Researcher: The target is 1,4-dihydroxy-2-naphthoyl-CoA hydrolase from Arsenophonus: MIWQRPYTLEEINSWSKNSILSHLGIVMLSISDDTIEATMPVDQRTMQPFGLLHGGASVVLAESLGSIAGYLCTQGEQKVVGTEINASHIRPVSSGKVRGVCSAIHLGRRQQVWSIKIFDEQLKLSCICRLTTAII

The starting binder is a 117-residue nanobody: QLQLVESGGGLVQAGGSLRLSCTASGSTVAVGWFRQGPGKEREFVASITVDGSRTYYVDSVKGRFTISRDNAKNTLYLQMNSLKSEDTAVYYCAAYRAGTLDDAQHWGKGTRVTVSS

How does it sit?

Modeller: All structures and binding effects here are computed, not measured, and may be mistaken. Numbering is sequential along each chain. The binder's CDR3 loop lies along target strands, its backbone hydrogen-bonding to S103, S115 and K117. CDR2 meets target L29 to S32 and E37, while binder F34 and F44 rest against target L123.

Researcher: Take D to L at position 103, where the CDR3 aspartate touches target I90 and I128. Does this mutant at least match the start, our baseline?

Modeller: No, it is predicted to fall far short. No reliable pose emerges, so the cause is unclear, though leucine may be too bulky here.

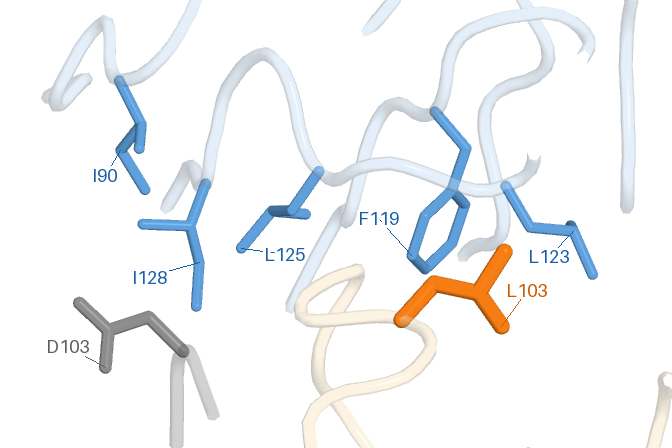
D to L at position 103, overlaid on the baseline pose near target I90 and I128, with the old side chain gray, the new orange and target residues blue. These views use one predicted model apiece and draw its polar contacts as dashes; some don't hold up in repeat predictions, and the text doesn't count them.

Researcher: Binder L101 lies against target I105, S115, I128 and R130. What is the expected effect of L to D at position 101?

Modeller: Much weaker predicted binding, with no dependable placement. Putting a charge between two isoleucines is probably costly.

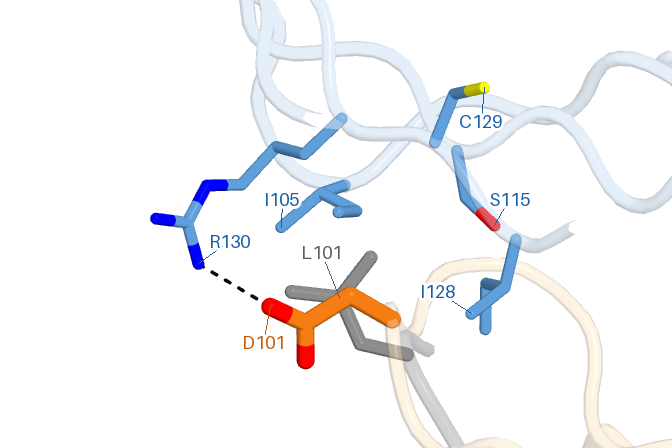
L to D at position 101, with target I105, S115, I128 and R130.

Researcher: Binder R54 touches target L29, and binder D103 meets target I90 and I128. True or false: R to H at position 54 with D to T at position 103 costs binding.

Modeller: False; predicted binding rises greatly, making this the baseline. H54 keeps target L29, T103 adds target L125, and binder T100 gains a backbone hydrogen bond to target K117. Small, uncharged threonine plausibly suits that hydrophobic patch, but neither replacement can be credited alone.

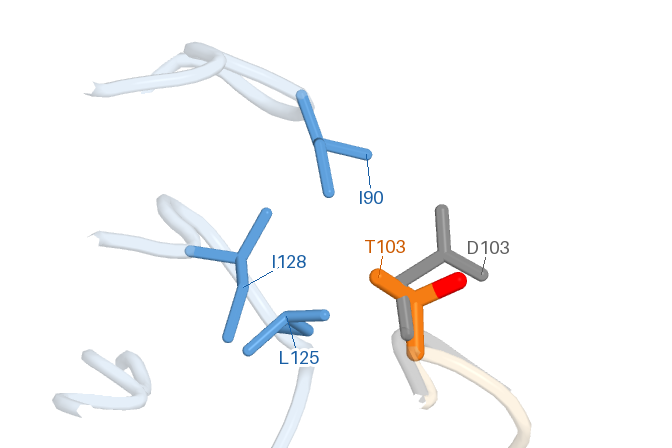
D to T at position 103, with target I90, L125 and I128.

Researcher: Does H to N at position 54, beside target L29, keep up with that baseline?

Modeller: No, it is computed to fall short. Asparagine still touches L29, but binder S47 loses its hydrogen bond to target R99. Histidine's ring may cover the leucine better.

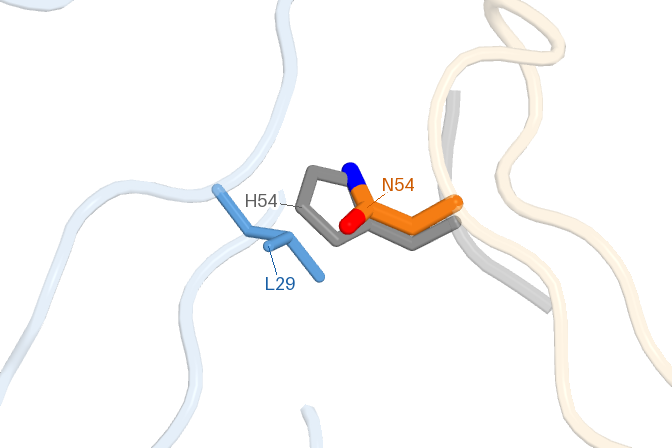
H to N at position 54, with target L29.

Researcher: Binder G32 grazes target L123, and binder Y56 leans on target R99. What should I expect from G to Y at position 32 with Y to F at position 56?

Modeller: A large predicted loss, and no trustworthy pose. A ring replacing glycine may crowd the interface, although the missing hydroxyl at 56 could also matter.

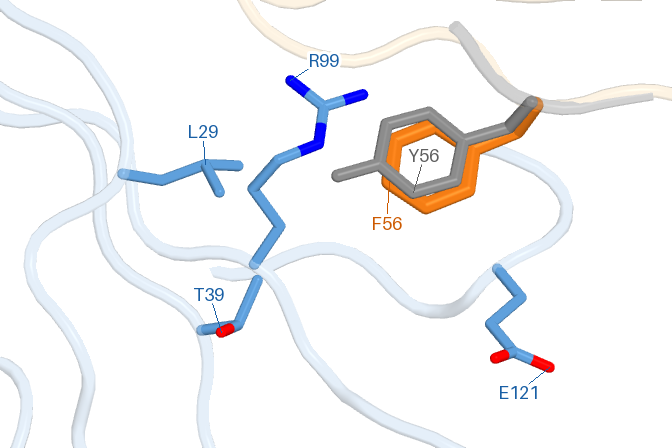
Y to F at position 56, overlaid on the baseline pose near target R99 and E121.

Researcher: In CDR2, D51 touches target S30, I31 and S32, hydrogen-bonding to the I31 backbone. True or false: D to A at position 51 sacrifices binding.

Modeller: False; modelled binding improves, and this becomes the baseline. Alanine touches only target S32. Binder S53 gains a hydrogen bond to target S30, while binder R97 loses its backbone bond to target K117. Stripping water from aspartate may cost more than its hydrogen bond repays.

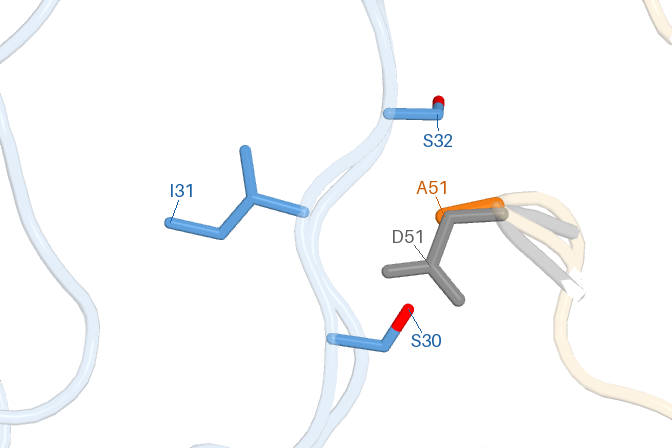
D to A at position 51, with target S30, I31 and S32.

Researcher: Consider A to D at position 51, beside target S32, with L to D at position 101, on the target's I105 and I128 patch. Is that at least as good?

Modeller: No, it is predicted to be far worse. D51 recovers its earlier contacts, and D101 forms a salt bridge with target R130. That pairing apparently cannot offset losing leucine's packing and alanine's advantage.

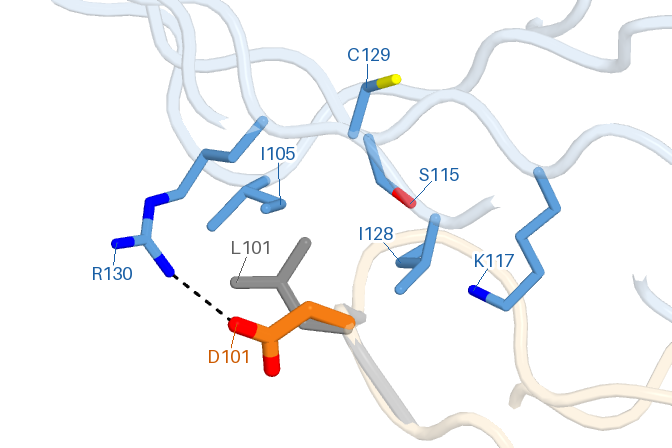
L to D at position 101, with target I105, I128 and R130.

Researcher: Binder L101 covers that patch, and binder D102 bonds through its backbone to target K117. Briefly, what do L to V at position 101 and D to S at position 102 do together?

Modeller: They are expected to diminish binding. S102 keeps the backbone bond, but V101 no longer reaches target I105 or S115, and binder contacts with target S30 disappear. Valine may be too short, though serine could contribute.

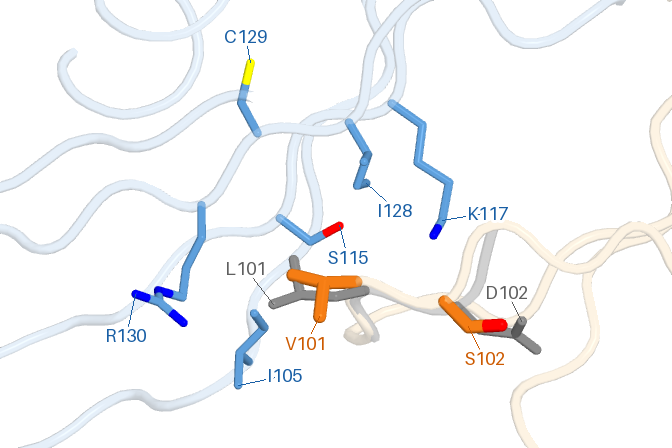
L to V at position 101 and D to S at position 102, with target I105, K117 and I128.

Researcher: Binder V31 rests on target L123. True or false: V to T at position 31 loses binding.

Modeller: False; predicted binding is about the same, and the baseline stays. Threonine only brushes L123, and binder Y96 slips off target V101, suggesting neither contact matters much.

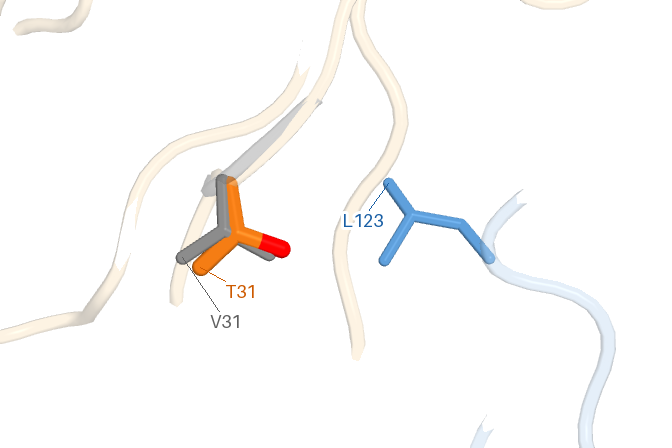
V to T at position 31, with target L123.

Researcher: Pair H to Y at position 54, against target L29, with L to Y at position 101, against target I105, S115, I128 and R130. Does that clear the bar?

Modeller: No, it misses widely in the predictions. Y54 retains target L29. Y101 hydrogen-bonds to target N86 and touches I128, C129 and R130, but leaves I105 and S115. Despite added contacts elsewhere, the ring may fit leucine's site poorly; position 54 could share the blame.

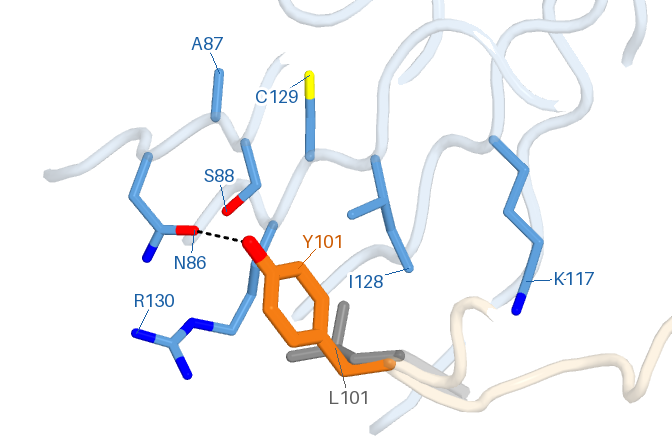
L to Y at position 101, with target N86, I128, C129 and R130.

Researcher: Binder S47 hydrogen-bonds to target R99 and touches L123. What is the forecast for S to D at position 47?

Modeller: No appreciable effect on binding is expected, so serine stays. Aspartate keeps L123 and forms a salt bridge with R99, perhaps just repaying the cost of partly burying a charge.

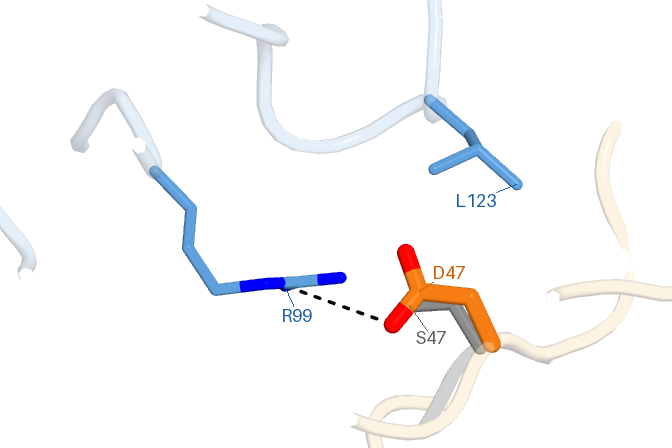
S to D at position 47, with target R99 and L123.

Researcher: Binder D102 has its backbone bond to target K117, and binder T103 touches target I90, L125 and I128. True or false: D to W at position 102 with T to L at position 103 costs binding.

Modeller: True, the predicted loss is large, and the pose is uncertain. Extra bulk may disrupt CDR3's fit, consistent with the earlier leucine at 103, but tryptophan's share is unknown.

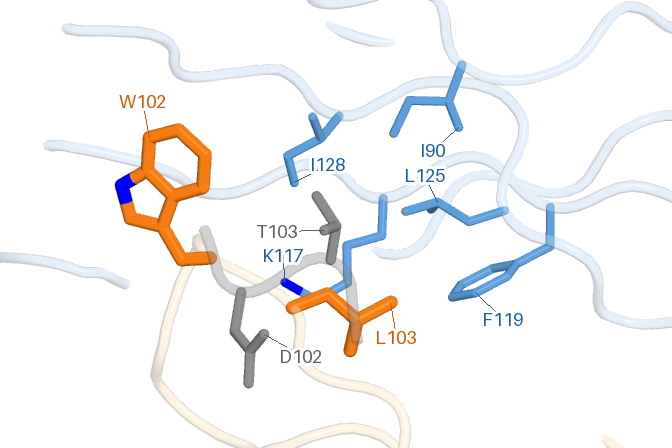
D to W at position 102 and T to L at position 103, overlaid on the baseline pose near target K117, L125 and I128.

Researcher: Binder T49 sits against target S30 and E37. Does T to K at position 49 hold the baseline's level?

Modeller: No, it is computed to fall far below, without a convincing pose. Lysine could in principle pair with E37, but may be too long for the space.

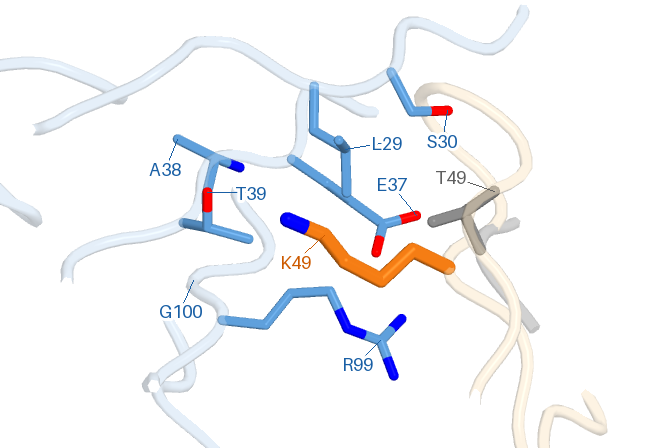
T to K at position 49, overlaid on the baseline pose near target S30, E37 and R99.

Researcher: Binder Y96 touches target V101, K117 and F119, and binder Q105 hydrogen-bonds to the target's L123 backbone. What is expected from Y to Q at position 96 with Q to M at position 105?

Modeller: Stronger predicted binding, so both enter the baseline. Q96 hydrogen-bonds to target K117 and keeps F119, while M105 lies against target L123. Binder V29 now reaches target V101, and binder A30 meets target F119 and L123, although binder T100 loses its backbone bond to K117. Removing the ring may let CDR1 settle closer, and methionine may suit leucine's greasy surface, but their effects cannot be separated.

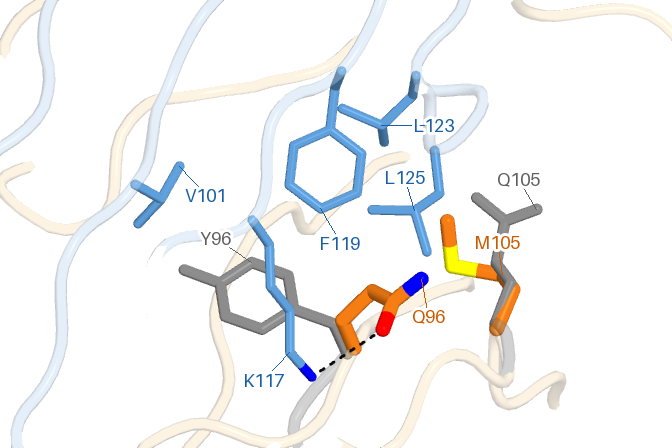
Y to Q at position 96 and Q to M at position 105, with target K117, F119 and L123.

Researcher: True or false: A to D at position 51, touching target S32, with H to S at position 54, touching target L29, weakens binding.

Modeller: True, modelled binding drops. S54 still meets L29 and D51 regains its bond to target I31, but binder S53 loses its bond to target S30. That echoes aspartate's earlier disadvantage, possibly compounded by losing histidine's ring.

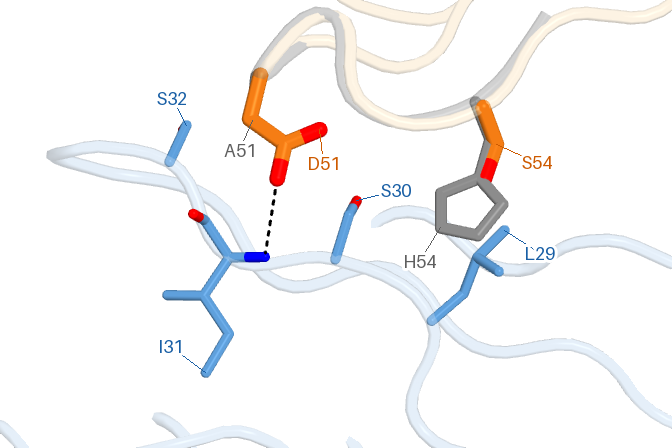
A to D at position 51 and H to S at position 54, with target L29 through S32.

Researcher: Binder T49 contacts target S30 and E37, and binder R97 has a backbone bond to target K117. Does T to E at position 49 with R to D at position 97 measure up?

Modeller: No, it is predicted to bind less well. D97 keeps the backbone bond. E49 hydrogen-bonds to target S30 but sits close to the negative E37, so repulsion is a plausible contributor.

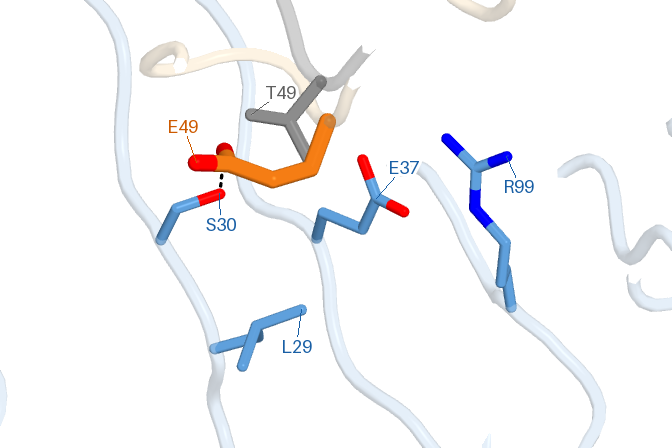
T to E at position 49, with target S30 and E37.

Researcher: Binder V50 touches target S32 and T35, with a backbone bond to E37; binder D102 bonds likewise to target K117. What about V to L at position 50 with D to E at position 102?

Modeller: Binding is expected to diminish. Both backbone bonds survive, but L50 loses target S32 and binder T103 loses target I128. Either longer side chain might disturb the packing.

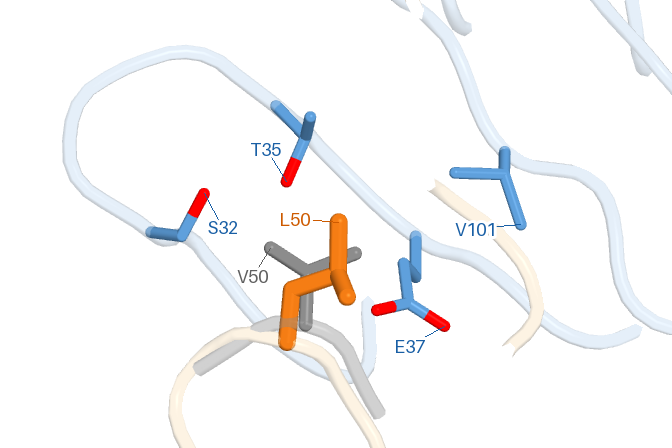
V to L at position 50, with target S32, T35 and E37.

Researcher: Which design comes out best?

Modeller: The one carrying A51, H54, Q96, T103 and M105. It has a confidently modelled interface and is predicted to bind far better than the start: QLQLVESGGGLVQAGGSLRLSCTASGSTVAVGWFRQGPGKEREFVASITVAGSHTYYVDSVKGRFTISRDNAKNTLYLQMNSLKSEDTAVYYCAAQRAGTLDTAMHWGKGTRVTVSS

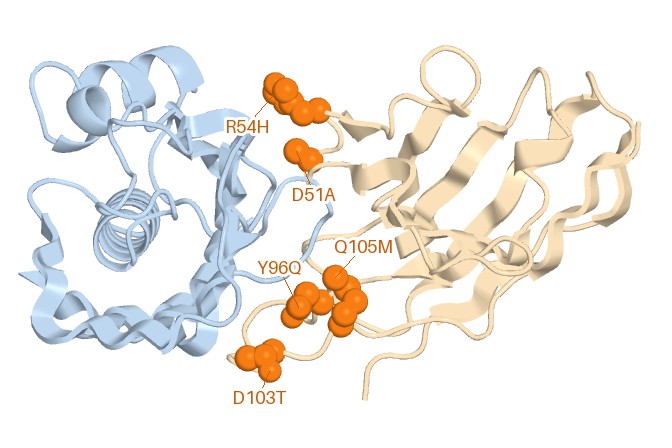
The whole final complex, target pale blue and binder pale orange, with side chains that differ from the start as orange spheres.

Researcher: What does this target want from a binder?

Modeller: The predictions favor a CDR3 backbone bonded to target S103, S115 and K117, with leucine at binder 101 spanning target I105 and I128, and compact threonine at binder 103. They favor binder Q96 and M105 as a pair, with the glutamine bonding to target K117 and the methionine joining binder F34 and F44 around target L123. In CDR2, they prefer threonine at 49, valine at 50, alanine at 51 and histidine at 54. Binder 31 tolerates threonine, and 47 aspartate.

They disfavor aspartate at binder 51 or 101, long charged side chains at 49 and leucine at 103. Extra bulk at 32, 50, 101 or 102 also looks risky, though only paired replacements suggest it. An added hydrogen bond or salt bridge does not by itself mean better predicted binding, especially when hydrophobic packing is given up for it.